# Tuning a minibinder along the helices of a MerR-type protein

The starting design is a 64-residue minibinder whose two helices lie against a mostly helical, methionine-rich surface. Its target is an HTH MerR-type domain-containing protein from the Terrabacteria group, possibly represented here by a single domain.

Target sequence: MDKNQPLYVISIAAELVGMHPQTLRLYERIGLIKPRRSERKTRLYSDEDIERLRKIQHLTQDLGVNLAGAEVILGMIGKLDTMRQEMEQEMEQMREEMEEEVRRIKQRFEGESVEEI

Starting binder: VSFVREVLDSLKEMKPLVKPKKKFRRITSGQGLDPSSAEEALKKLDSIEEDIDDDISFLEKIIS

A model of the two together, with the target as the first chain:
């Protein structure tokens, strides 16, 4: 299924979030945002990029977090889904291995009983 | 409403999910099951729990 996201050029994205375009360029250079490029190499910002810019603004302006701290916190957001998926995978692997061990032990007992009956 | 609180709440919700690994070790040992096949998974879950605790501490300092 194709997601149809609106895309903004830097001047519009900057206006939407109340930032200078040079600030958006700085954030891209240090890796806080990763806008797409058009075929003509123009930066295009998605709605997701706008939401991320608003989070950076909140961290720096409302909470007094510097850019290094903002990068850490935004990294936590990206990590949450990965951490949950890894945790779920490891718990599932652990359950499957223990269930197989329990089955193996039960088969040994049942095999011995059936022979005598 | 701050998204930082939402991240903190998400981490706190995940924290109880990794705690049963200690109970799992006790149950398997108490029933004579061999937990060695799950040991790698348990080590990874220990690492995830530590990361969660560190992230919670950091965020609580930010919003306190």
């Amino acid at each position: 299924m194709d997601k149809n996201q609106p895309l903004y050029v830097i001047s519009i994205a900057a206006e939407l979030v109340g930032m200078h375009p040079q600030t958006l360029r700085l954030y891209e250079r240090i890796g806080l945002i990763k806008p797409r490029r058009s075929e003509r190499k123009t930066r295009l910002y998605s709605d997701e990029d706008i939401e991320r810019l608003r989070k950076i603004q909140h961290l720096t302006q409302d909470l007094g977090v510097n850019l290094a701290g903002a990068e850490v916190i935004l990294g936590m957001i990206g990590k949450l889904d990965t951490m949950r998926q890894e945790m779920e995978q490891e718990m599932e692997q652990m359950r499957e291995e223990m269930e197989e061990e329990v089955r193996r032990i039960k088969q040994r007992f049942e095999g011995e009983s059936v022979e005598e009956i | 409403v701050s998204f930082v609180r939402e991240v903190l709440d998400s981490l706190k919700e995940m924290k109880p999910l990794v705690k049963p690994k200690k109970k799992f070790r006790r149950i398997t040992s108490g029933q004579g099951l061999d937990p060695s096949s799950a040991e790698e998974a348990l080590k990874k879950l220990d690492s995830i729990e530590e990361d969660i605790d560190d992230d919670i501490s950091f965020l609580e300092k930010i919003i306190s």

Binder helix 1 runs from F3, beside the target's H58, L59 and I77, to F24, beside the target's M94 and M98. Helix 2 comes back alongside it, bringing binder F58 and L59 against target I73 and M76. Every complex here is a computed model, and every binding outcome is a prediction, not a measurement. Mutations always refer to the binder.

## Round 1: L11F/L45Y

What happens when a leucine in each helix becomes aromatic? L11F/L45Y is predicted to bind better and becomes the running best. Where L11 met target L80, F11 also reaches M76 and K79. Y45 gives up the leucine's contacts with target M87 and M91 and only grazes E90. The broader ring at position 11 may explain the gain, but the mutations come together and the binder shifts on the target, so neither can take the credit.

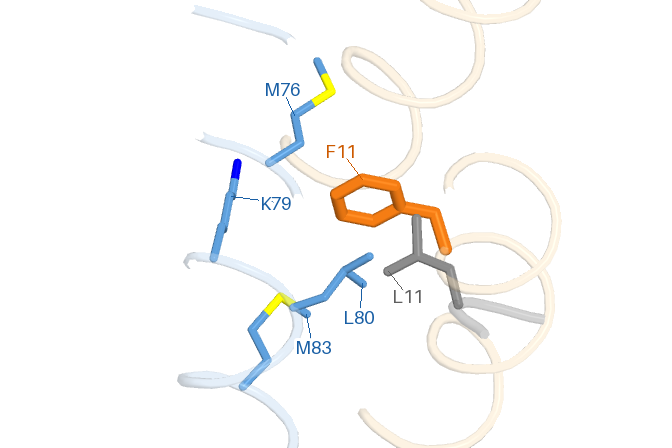
L11F beside target M76, K79, L80 and M83, with the old side chain gray, the new one orange and target residues blue. Only one of the repeated predictions is pictured each time, with dashes for its possible hydrogen bonds; a bond that most other predictions lack is treated as absent in the text.

## Round 2: F3N

Can a small polar residue serve at the start of helix 1? F3N is predicted to bind far worse and is dropped. F3 nestles among target K55, H58, L59, L74 and I77, whereas the variant cannot be placed reliably. Asparagine is probably too short and too polar for this largely nonpolar site.

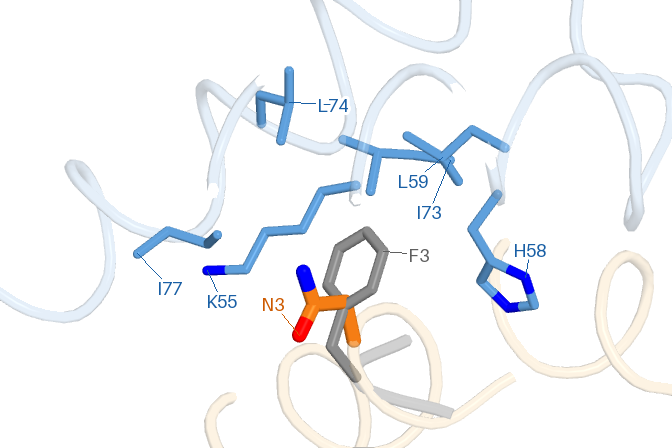
F3N laid onto the earlier design's pose, with target H58, L59, L74 and I77.

## Round 3: F58A

How about trimming a ring near the end of helix 2? F58A is also predicted to bind far worse, with no dependable model of the complex, so F58 stays. Its ring lies against target I73 and M76, a surface that alanine's methyl group presumably cannot cover.

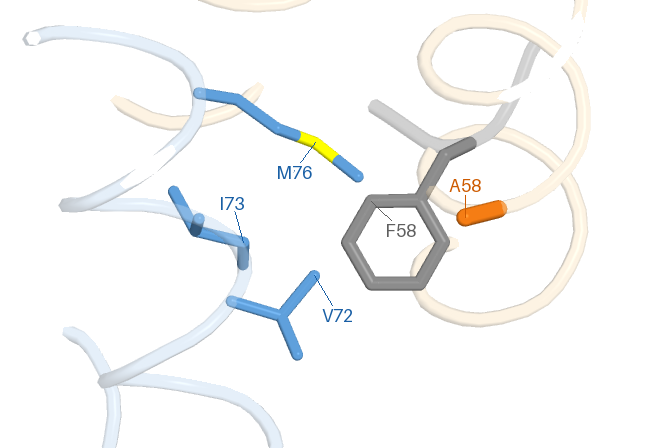
F58A beside target V72, I73 and M76.

## Round 4: V7L/I48M/D55H

What do two longer nonpolar side chains and one less acid bring? V7L/I48M/D55H is predicted to bind better and is the new running best. In helix 1, L7 settles against target M76 and I77, which valine only brushed. In helix 2, M48 reaches target M83 and M87, where isoleucine had no consistent contact. H55 stays against target M76 but loses the aspartate's salt bridge to K79. Fuller nonpolar contact may outweigh that loss, though no mutation is tested alone.

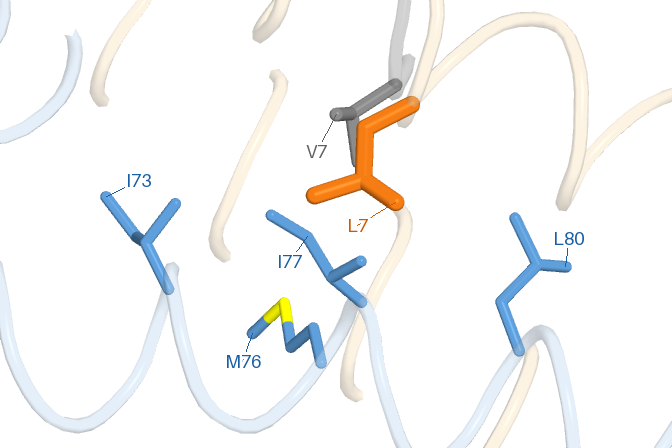
V7L beside target I73, M76, I77 and L80.

## Round 5: L59V

Does it matter if a leucine late in helix 2 loses a carbon? L59V is predicted to bind worse and is set aside. Leucine spans target I73 and M76, while valine keeps only M76. The shorter reach is a likely cause, and valine is also less suited to a helix.

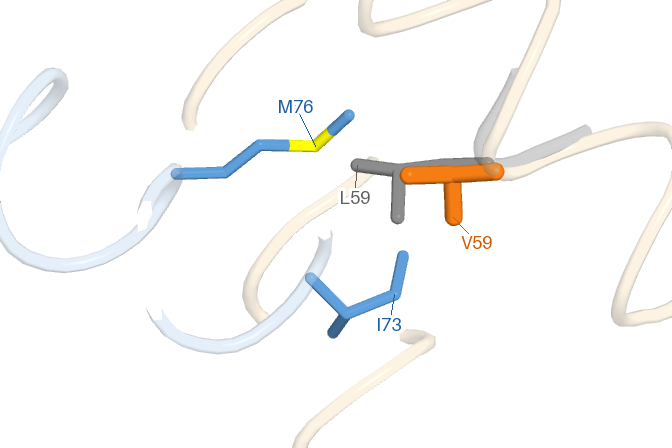
L59V beside target I73 and M76.

## Round 6: F3I/M14A/L17T

How does helix 1 respond to three smaller side chains? F3I/M14A/L17T is predicted to bind far worse, yields no trustworthy placement and is discarded. Besides the ring at position 3, it removes M14, which touches target L80, M83, R84 and M87, and L17, which meets M87. Lost nonpolar bulk is a plausible cause, but the blame cannot be divided among the three.

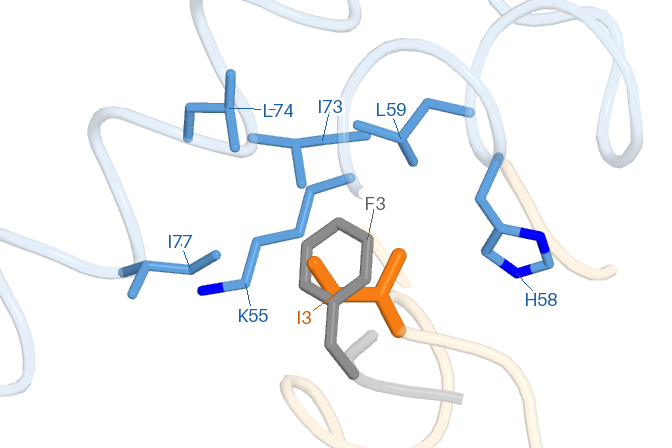
F3I beside target H58, L59, I73, L74 and I77.

## Round 7: I52T

What if the middle of helix 2 gains a hydroxyl? With I52T the design is predicted to bind worse, so isoleucine remains. I52 rests on target M83, which the smaller, more polar threonine hardly reaches. Binder K21 also loses target M87 and M91, suggesting that the effect spreads to helix 1.

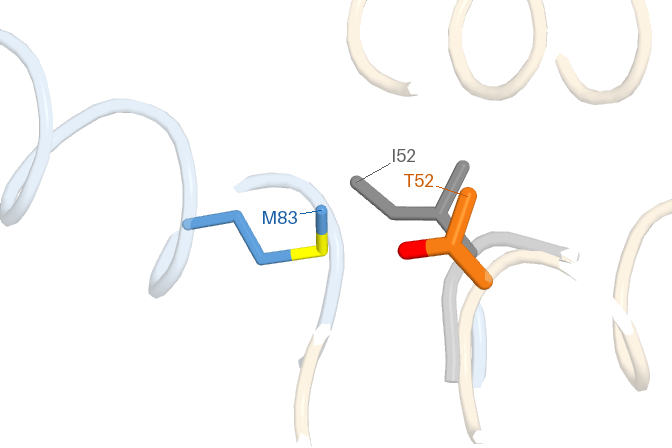
I52T beside target M83.

## Round 8: K44Y

What does tyrosine do in place of a helix 2 lysine? K44Y is predicted to bind about the same and is not kept. Y44 forms a hydrogen bond to target E86, which lysine only skimmed. Such a bond may add little where water can satisfy the same groups.

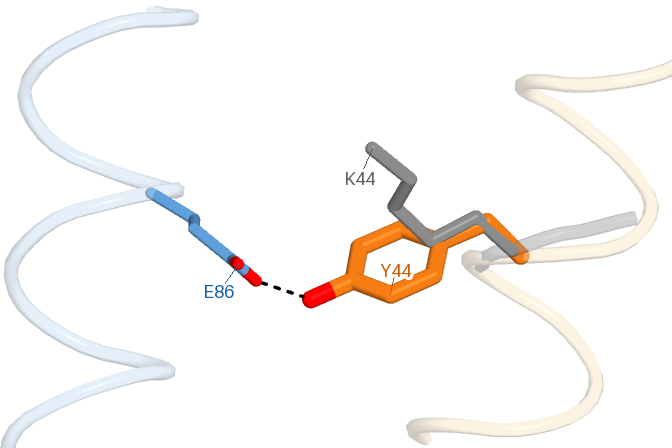
K44Y beside target E86.

## Round 9: F11A

How does the design fare with alanine at position 11? F11A is predicted to bind worse, and the running best stands. Alanine still touches target L80 but loses M76, and neighboring binder S10 loses L80. This single mutation suggests that bulk here matters.

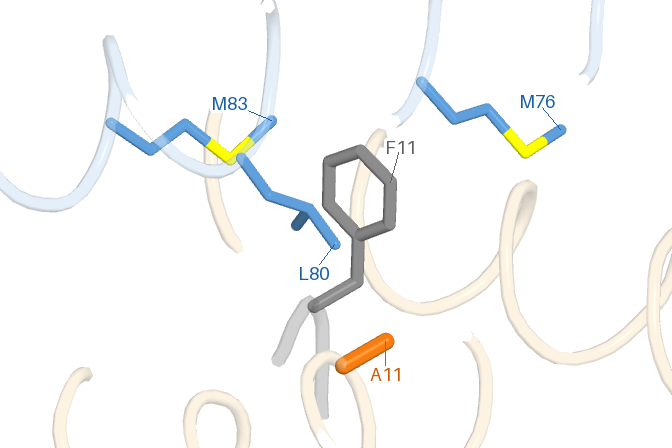
F11A beside target M76, L80 and M83.

## Round 10: F11R/R25V

What if helix 1 gains an arginine in one place and loses one in another? F11R/R25V is predicted to bind worse and is rejected. R11 keeps target L80 and trades the ring's contact with M76 for a hydrogen bond to its backbone. V25 touches target M94 but forfeits the salt bridges to E90 and E97. Either change could be responsible.

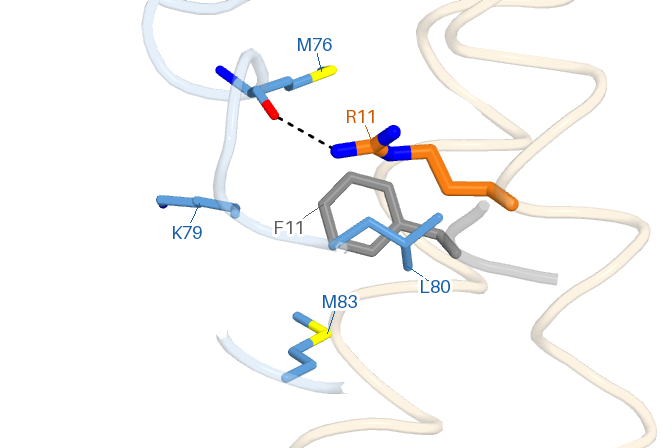
F11R beside target M76, K79, L80 and M83.

## Round 11: K21R

Does swapping one positive residue for another in helix 1 register? K21R is predicted to bind better and takes over as the running best. Arginine keeps the lysine's contacts with target M87 and M91 and adds a hydrogen bond to the M87 backbone. The binder's loop residue L33 also comes against target E97 and M98. Arginine's longer reach may help seat this end of the binder.

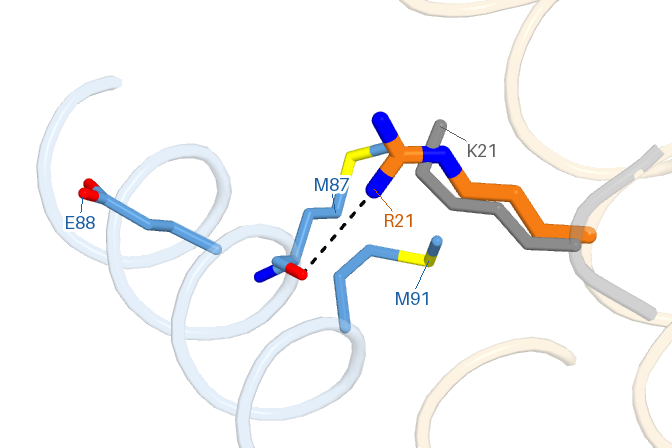
K21R with the old binder laid onto the new pose, beside target M87, E88 and M91.

## Round 12: F11K

Can lysine stand in for the ring at position 11? F11K is predicted to bind far worse, so F11 is retained. K11 still meets target M76 and L80 and hydrogen-bonds to the M76 backbone, but loses M83. These contacts alone do not explain so large a drop. Placing a charge among nonpolar residues is probably costly, which would fit the arginine variant too.

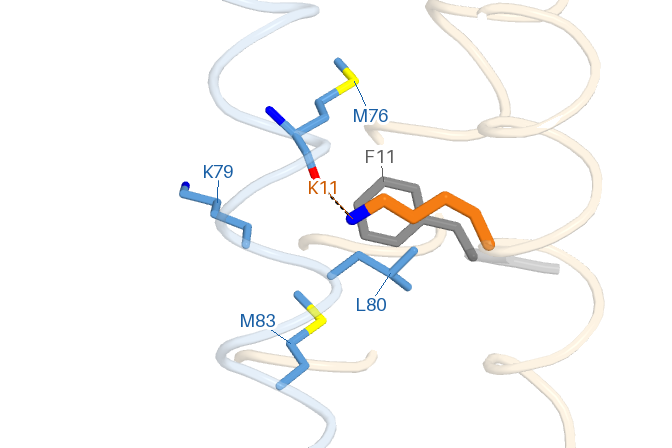
F11K beside target M76, K79, L80 and M83.

## Round 13: R21L/R25F/K44H

What follows from replacing three positive residues at once? R21L/R25F/K44H is predicted to bind about as well as the running best, which stays. L21 loses the backbone hydrogen bond but extends to target E90 and M94. F25 touches target E90 without the arginine's salt bridges, and H44 hydrogen-bonds to E86. Gains and losses may cancel.

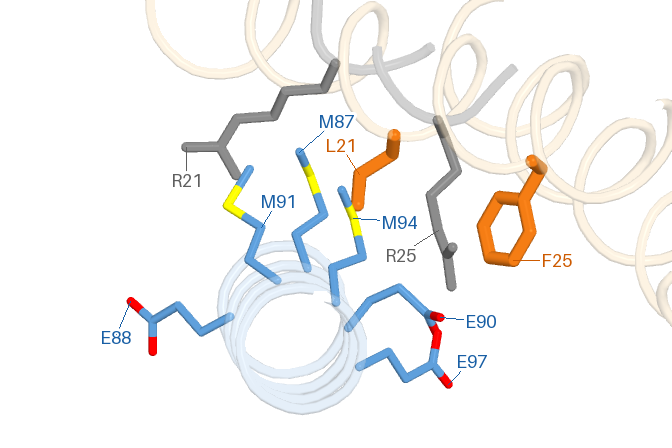
R21L and R25F beside target M87, E90, M91, M94 and E97.

## Round 14: A41K

And a lysine on helix 2, facing a target glutamate? A41K leaves predicted binding essentially unchanged and is not adopted. Alanine simply touched target E90, whereas lysine forms a salt bridge with it and a hydrogen bond to Q93. Binder R21 loses target M91 and L33 loses E97, perhaps offsetting the new bonds.

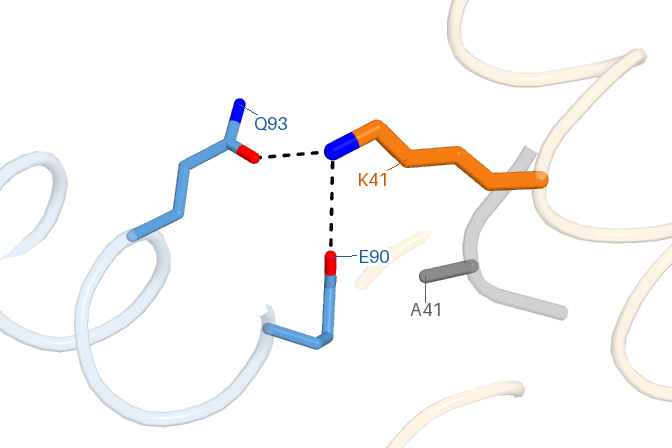
A41K beside target E90 and Q93.

## Round 15: F58M

How does a flexible nonpolar chain compare with the ring at position 58? F58M is predicted to bind about the same, and F58 is kept. Methionine holds target M76 while letting go of V72 and I73. Taken with the alanine result, this suggests that the position needs nonpolar bulk but not necessarily a ring.

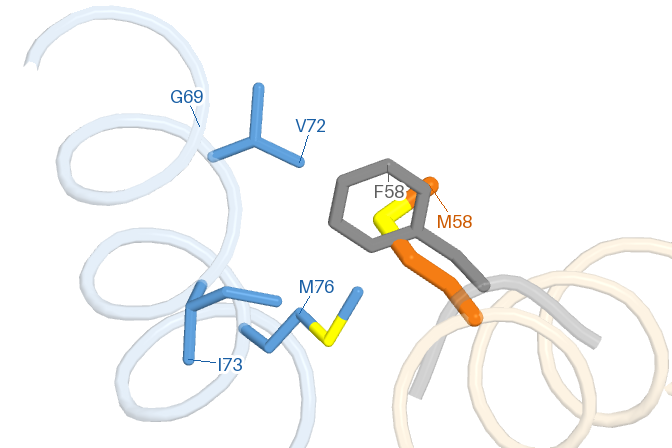
F58M beside target G69, V72, I73 and M76.

## Round 16: R21L/K44H

What happens to two mutations from round 13 when R25 is left in place? R21L/K44H is again predicted to bind about the same and is not carried forward. L21 lies against target M87, E90 and M94 without the backbone hydrogen bond, and H44 bonds to E86. The matching outcomes suggest that arginine and phenylalanine serve similarly at position 25 in this setting.

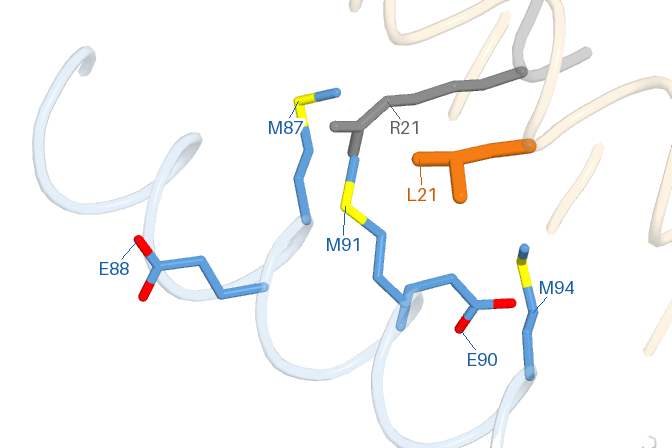
R21L beside target M87, E90, M91 and M94.

## What this target wants from a binder

The best design overall comes from round 11 and carries V7L/L11F/K21R/L45Y/I48M/D55H. It is predicted to bind far better than the start, with a confidently modeled interface.

Final binder: VSFVRELLDSFKEMKPLVKPRKKFRRITSGQGLDPSSAEEALKKYDSMEEDIDDHISFLEKIIS

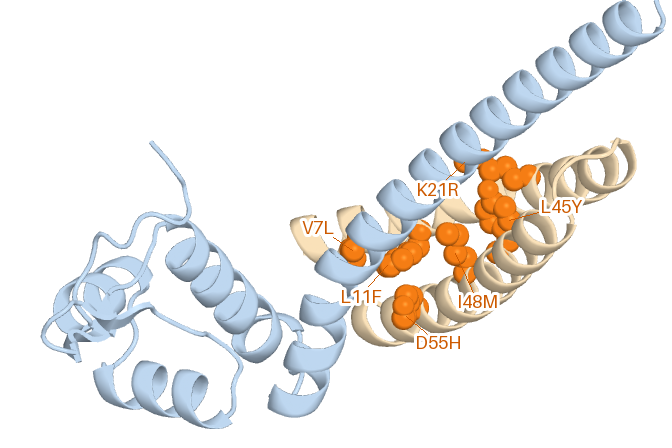
The final complex, with the target pale blue, the binder pale orange and the side chains that differ from the start as orange spheres.

The predictions favor large nonpolar side chains along the target's stretch from L59 to M87. Binder F3 covers the site around target L59, L74 and I77, and F11 covers M76, L80 and M83. On helix 2, I52 meets target M83, while L59 and a phenylalanine or methionine at position 58 serve the surface around M76. Binder L7, M14, L17 and M48 fit the same pattern, though they are tested only in combination.

Toward target M87 and M91, the predictions prefer arginine to lysine at binder position 21, with leucine comparable when paired with H44. New polar bonds from positions 41 and 44 to target E86, E90 and Q93 bring no clear predicted gain. The changes to avoid are shrinking the nonpolar side chains at positions 11, 58 and 59, placing small polar ones at 3 or 52, and putting a positive charge at 11.